How does a binder grip a site where greasy side chains lie among charged ones and exposed backbone? The leucines and aromatic rings need nonpolar cover, while any polar group that loses its water needs a new hydrogen-bond partner. A nanobody faces this problem on a mostly helical patch of a YlxM family DNA-binding protein from Bacillota.

The target sequence is: MGKFERMALLSDFYGDLLTERQQEVIRFYYEQDLSLGEIAEHLNITRQAVHDILKRAERALEHYEEKLRLLDSFLKEKGASDPQEGR

The starting nanobody is: QVQLVESGGGLVQAGGSLRLSCAASGFPFSIYLMGWYRQAPGKQRELVAAIIDDGRKLYADFVKGRFTISRGNAKNTVYLQMNSLSVEDTAVYYCATVELSPSSDYNYIYWGQGTQVTVSS

Predicted structure:
Amino acid sequence: MGKFERMALLSDFYGDLLTERQQEVIRFYYEQDLSLGEIAEHLNITRQAVHDILKRAERALEHYEEKLRLLDSFLKEKGASDPQEGR
Amino acid sequence: QVQLVESGGGLVQAGGSLRLSCAASGFPFSIYLMGWYRQAPGKQRELVAAIIDDGRKLYADFVKGRFTISRGNAKNTVYLQMNSLSVEDTAVYYCATVELSPSSDYNYIYWGQGTQVTVSS
């Protein structure tokens, strides 16, 4: 599973636990494919601020998955030990 | 020691409501997620709802507006209000908590003993 697909799925599972700003940036970047510069213009903040928000959001999504493992459970039910998941 | 004590389970007719409670002690709430899981016979345990310290909430897709998780003020108690119950909601419901601190080396979920919810048609 590629990083974009993974982050989109994690956002579907855990997005409500992110701050509103983190949710906006994650959706713009991973769902709408906006560049960091485009997001910065849209939100009227700097490109560096978008990058920092995005990285914090990605870490939060992975942290929730480490603790709750909803994506792992979903993939096991769907296709039982998808080989691409483990590698 | 982490203690989680569930109550409020029972038998209810389809379409009915139940309110589950979980009294928690022995840990600092500020760095823990509180949640409800359920396990029906022959099925894997699954997350129903979770709430974090600042009140943000997470619900499983199958819940969609029927259940509400909440936290009691200053009482270390978590609730699950379950409305519009169906036979498919029959399961043992577990209160759960996990430390959210990034510095924790363990992804250790603590469990209560569970409370049975049985929905009859």

All structures and binding outcomes here are computed predictions, not measurements. Residues are numbered sequentially along each chain, not by an antibody scheme.

At the start, the binder's CDR2 (Ile52, Arg56, Leu58) gathers around target Leu17, and its CDR3 (Val98, Glu99, Leu100, Asn107) follows the target helix from His63 to Lys67. Binder Leu33 in CDR1 and Leu47 in the framework meet target Leu68 and Leu70, respectively. Each mutant is made from and compared with the parent, the best design so far, and replaces it only if predicted binding improves.

What does I52L/Y106H do? Predicted binding is greatly reduced. In the parent, binder Ile52 rests against target Leu17, while Tyr106 in CDR3 has no lasting contact. The mutant cannot be placed reliably on the target. Leucine's different branching may fit poorly, but either mutation could be responsible.

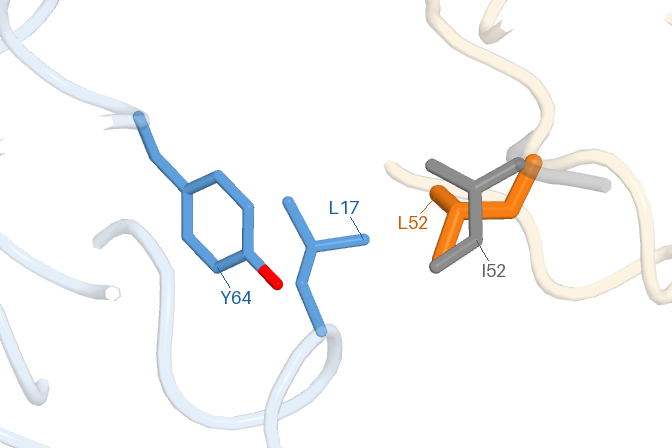
I52L is shown with target Leu17 and Tyr64; in the close-ups, the old side chain is gray, the new one orange and target residues blue. Dashes in these pictures mark polar contacts in a single prediction; only those that persist from model to model count as bonds in the text.

How does R56G/L100I fare? It brings a large predicted loss. Binder Arg56 normally hydrogen-bonds to the backbone of target Leu17 and Leu18 and lies against both and Thr19. Binder Leu100 touches target Tyr64 and makes a backbone hydrogen bond to His63. No dependable binding mode remains. Glycine has no side chain to reach the target loop, a plausible cause that this pair does not isolate.

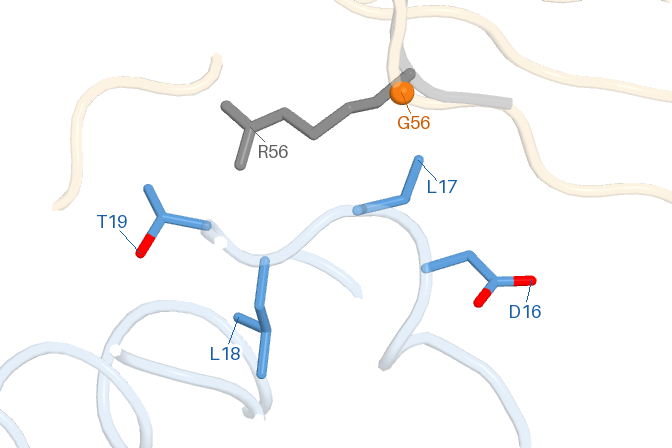
R56G is shown with target Asp16, Leu17, Leu18 and Thr19.

What about R56M/V98Y? It is predicted to destabilize the complex severely, leaving its geometry uncertain. Methionine is long, like binder Arg56, but its side chain cannot donate hydrogen bonds to the target backbone. Tyrosine meanwhile adds a bulky ring where binder Val98 meets target Lys67. Both could hurt.

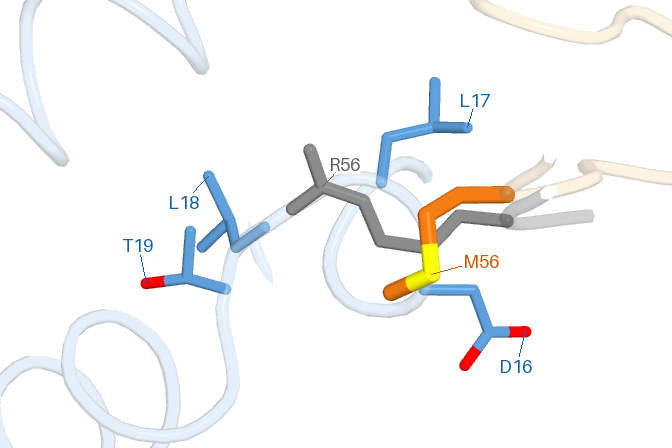
R56M appears beside target residues Asp16 through Thr19.

What follows from L33V/K57H? The mutant is predicted to bind more weakly, and its placement is unresolved. Valine may be too short to reach target Leu68 as binder Leu33 does. Binder Lys57 only grazes target Asp16 and Leu17, though giving up a positive charge near an aspartate might also matter.

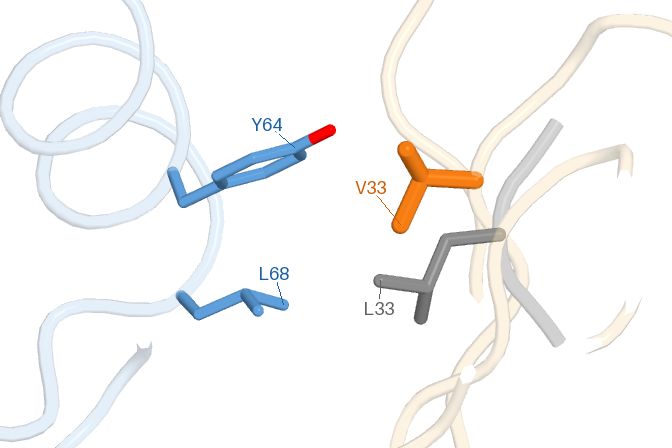
L33V is drawn with target Tyr64 and Leu68.

How does L58V/N107W compare with the parent? It is predicted to be very harmful. Binder Leu58 covers target Tyr14 and Leu17, and binder Asn107 hydrogen-bonds to the backbone of target Glu66. The mutant finds no convincing fit, perhaps because one mutation shortens a hydrophobic contact and the other swaps a small amide for a large ring.

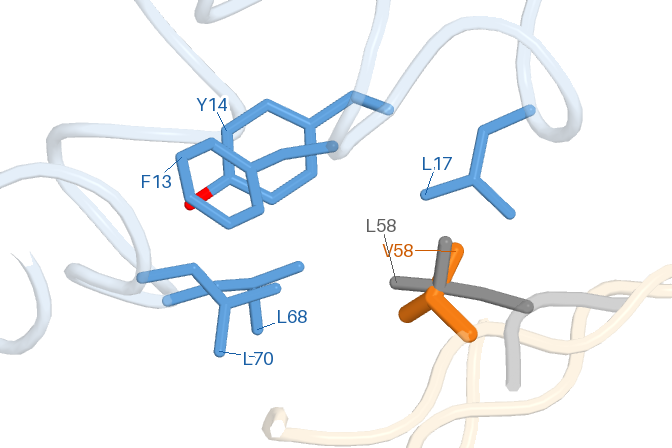
L58V is shown among target Phe13, Tyr14, Leu17, Leu68 and Leu70.

What does L100F do alone? Predicted binding is essentially unchanged, so the parent stays. Binder Phe100 leans on target His63 and Lys67, whereas leucine touches Tyr64 and makes a backbone hydrogen bond to His63. The new contacts seem roughly to offset the lost ones.

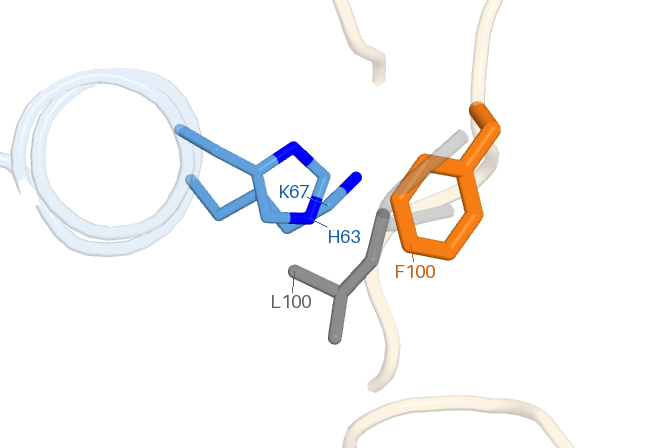
L100F is shown with target His63 and Lys67, the old binder overlaid on the new pose.

What happens with I52W/N107W? Predicted binding is reduced, and the nanobody sits differently. Binder residue 52 leaves target Leu17 for Phe13 and Leu70, hydrogen-bonding to the Phe13 backbone. Binder residue 107 leaves target Glu66 for Leu17 and Tyr64, hydrogen-bonding to the latter. Both tryptophans find partners, but new contacts need not make up for the arrangement they replace.

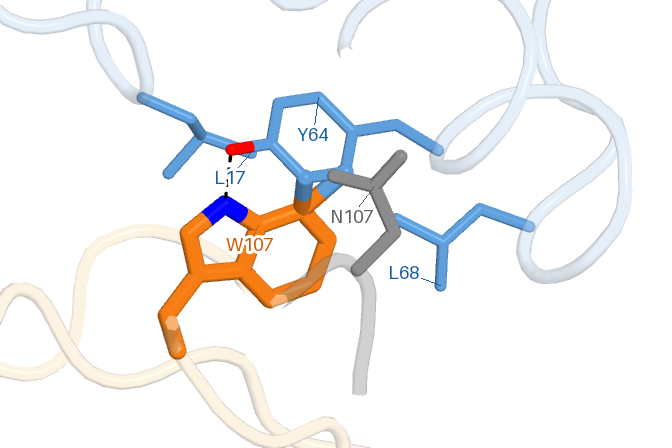
N107W is shown with target Leu17, Tyr64 and Leu68, the old binder overlaid on the new pose.

How does D105T/Y106S fare? Predicted binding is improved, and this mutant becomes the parent. Neither original CDR3 residue holds a steady contact. Now binder Thr105 brushes target Lys67, Ser106 makes a backbone hydrogen bond to it, and Leu100 also settles against it, although binder Ile52 loses target Leu17. Together the mutations may help CDR3 close around the lysine.

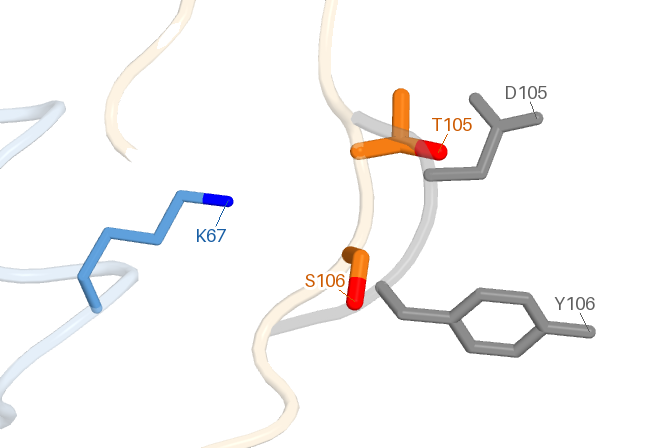
D105T and Y106S are drawn with target Lys67.

What is the effect of E99D? It is predicted to be harmless but no better, and is not kept. Binder residue 99 makes a backbone hydrogen bond to target Lys67 either way, which may explain why shortening the acidic side chain by one carbon matters so little.

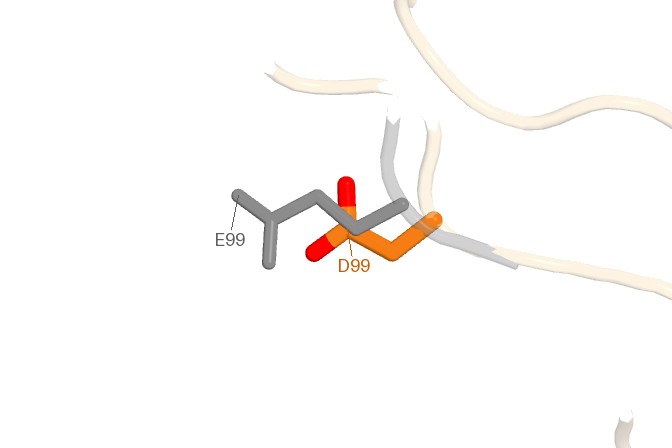
E99D is shown with no target residue near enough to draw.

And I31D/E99D? This pair gives a predicted gain, and both mutations carry forward. Binder Asp99 keeps the backbone bond to target Lys67, while position 31 in CDR1 has no stable contact before or after. Since E99D alone is neutral, I31D appears to make the difference, by itself or with Asp99. The contacts do not explain why.

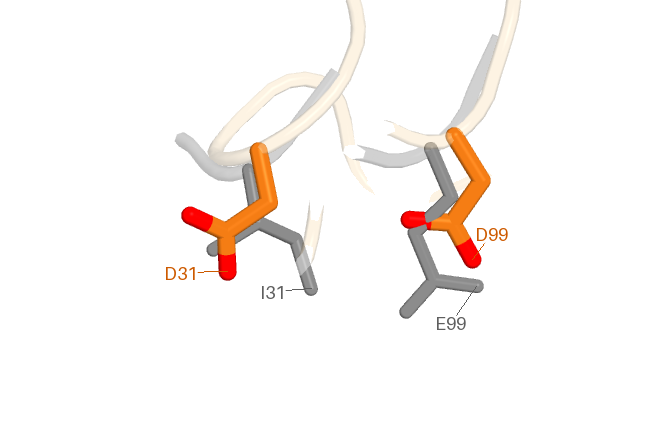
I31D and E99D are shown with no target residue near enough to draw.

What does L33R do? The mutant is predicted to bind far more weakly and has no well-defined position on the target. Binder Leu33 pairs with target Leu68, so arginine probably forces a long, charged group into a nonpolar contact. Along with the earlier valine mutant, this suggests that both size and hydrophobicity matter here.

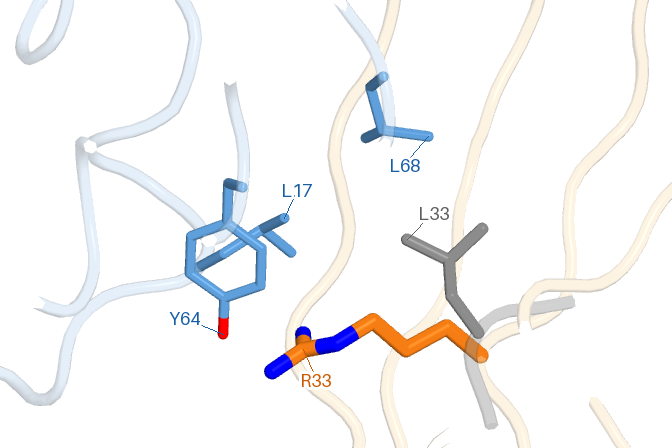
L33R is overlaid on the earlier design's pose, with target Leu17, Tyr64 and Leu68.

How does V98Y behave alone? It causes a large predicted loss. Binder Tyr98 keeps valine's contact with target Lys67 and adds Leu68, yet two hydrogen bonds disappear: binder Arg56 to the target Leu17 backbone, and the backbone bond from binder Leu100 to target His63. The ring may act as a wedge that disturbs both CDR2 and CDR3.

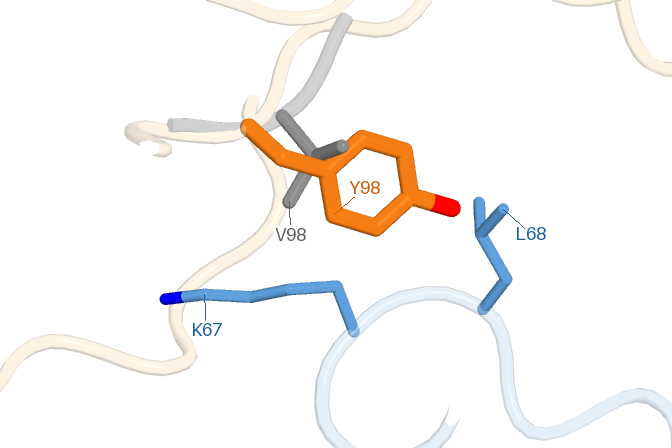
V98Y appears with target Lys67 and Leu68.

What about L100I by itself? It is predicted to stabilize the complex and joins the parent. Binder Ile100 retains the contacts with target His63 and Tyr64 but releases Lys67. Binder Ser101 gains a backbone hydrogen bond to target His63, and binder Ser104 a hydrogen bond to target Lys67. Branching closer to the backbone may shape the loop favorably. The earlier R56G/L100I loss now points toward R56G, though the parent differs.

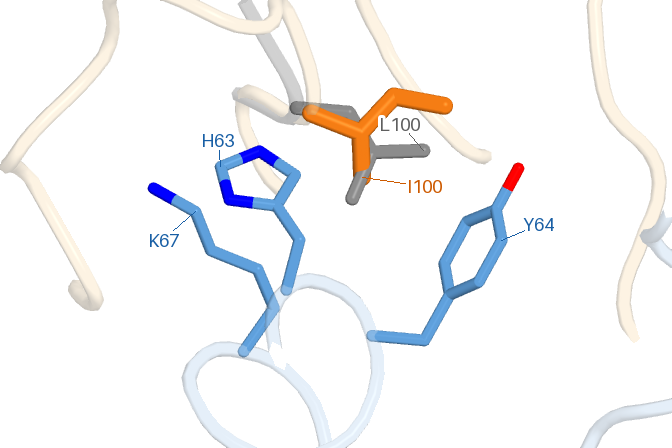
L100I is drawn with target His63, Tyr64 and Lys67.

What comes of R56S/S106Y? It is predicted to be harmful. Binder Ser56 still touches target Leu17, but loses Leu18, Thr19 and both of arginine's hydrogen bonds; binder Ile52 regains target Leu17. Because binder Tyr106 preserves the backbone bond to target Lys67, the missing arginine is the likelier cause.

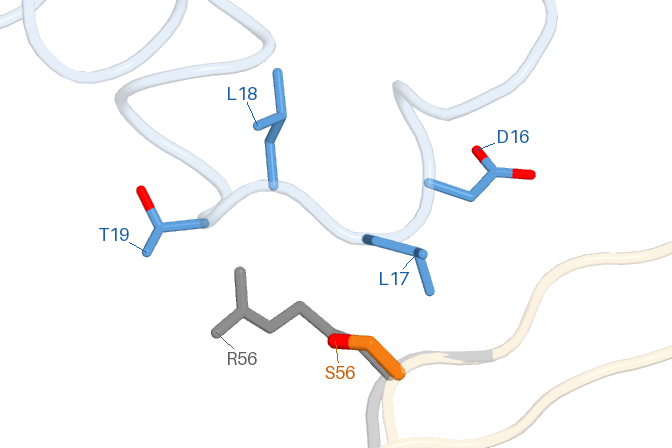
R56S is shown beside target Asp16, Leu17, Leu18 and Thr19.

How does R56Y/T105S compare? Predicted binding is sharply reduced, and no trustworthy pose emerges. A rigid tyrosine ring probably cannot reproduce the hydrogen bonds from binder Arg56 to target Leu17 and Leu18. Binder Thr105 only skims target Lys67, so its mutation seems the lesser suspect.

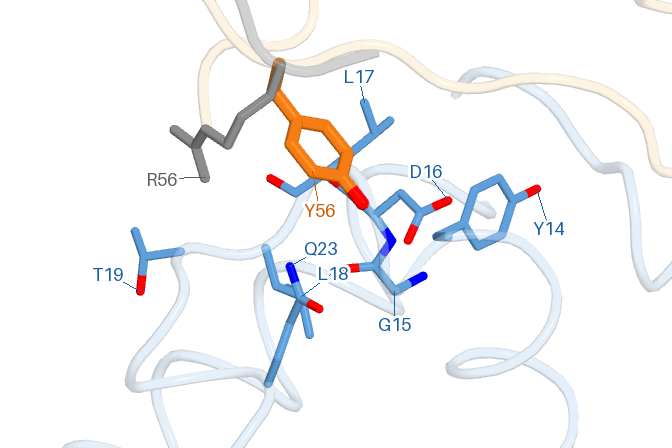
R56Y is overlaid on the earlier design's pose, with target Tyr14 through Thr19 and Gln23.

What does R56S/D99N do? It is predicted to destabilize the complex greatly, with no clear docking arrangement. Serine again lacks arginine's reach toward the target loop. Asparagine could in principle keep the backbone bond from binder residue 99 to target Lys67, but it removes a negative charge near that lysine, which may add to the cost.

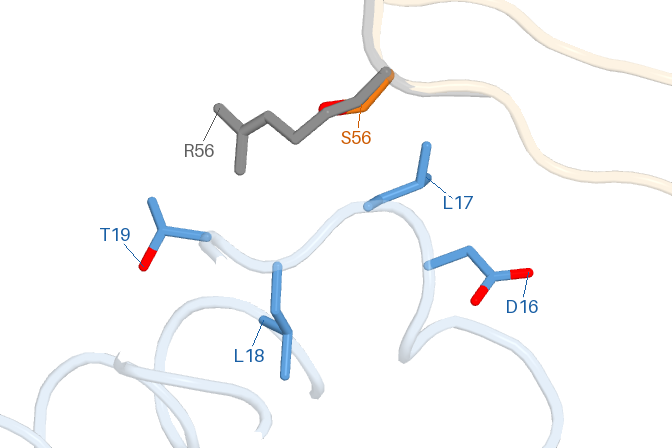
R56S is overlaid on the earlier design's pose, with target Asp16 through Thr19.

What happens with R56Y/I100P? The predicted loss is large, and the mutant's orientation is uncertain. Besides replacing the binder arginine that holds the target loop, it puts proline where binder Ile100 engages target His63 and Tyr64. Proline has no backbone NH and restricts the chain's shape, so both halves of the interface may suffer.

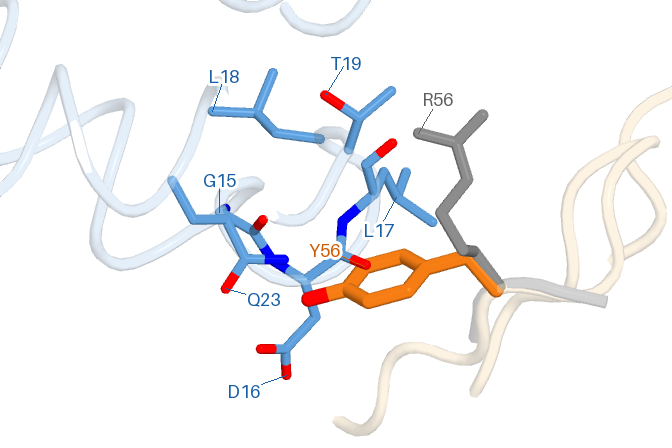
R56Y is overlaid on the earlier design's pose, with target Gly15 through Thr19 and Gln23.

The best design overall carries I31D/E99D/L100I/D105T/Y106S. It is predicted to bind much more tightly than the starting nanobody, with a confidently modelled interface.

Its sequence is: QVQLVESGGGLVQAGGSLRLSCAASGFPFSDYLMGWYRQAPGKQRELVAAIIDDGRKLYADFVKGRFTISRGNAKNTVYLQMNSLSVEDTAVYYCATVDISPSSTSNYIYWGQGTQVTVSS

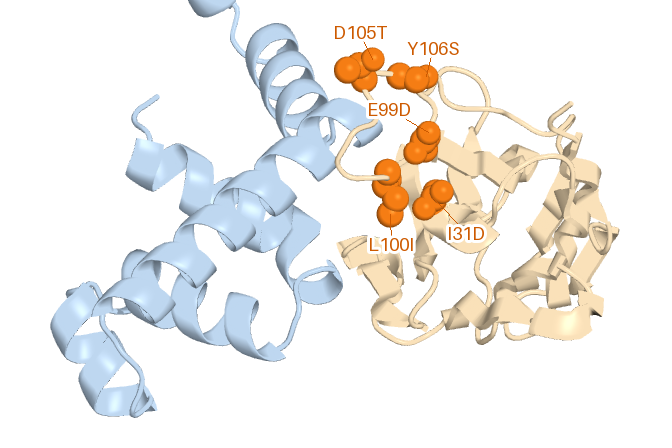
The whole final complex is shown with the target pale blue, the binder pale orange and side chains that differ from the start as orange spheres.

Against this target, the predictions favor binder leucines on the nonpolar patch: Leu33 on target Leu68, Leu58 on target Tyr14 and Leu17, and Leu47, never varied here, on target Leu70. They favor arginine at binder position 56, a long hydrogen-bond donor that reaches the backbone of target Leu17 and Leu18. Every mutant lacking it has weaker predicted binding, although each also carries a second mutation.

In CDR3, they favor a compact Val98, an acidic residue at 99 and isoleucine at 100 against target Tyr64, with binder Ser101, Ser104 and Ser106 completing a mostly backbone-based hydrogen-bond network around target His63 and Lys67. Binder Asp31 also appears useful despite having no steady contact. The predictions argue against arginine at binder position 33 and a bulky ring at 98. Less certainly, since the mutations come in pairs, they disfavor shortening the interface leucines to valine, tryptophans at 52 and 107, and proline at 100.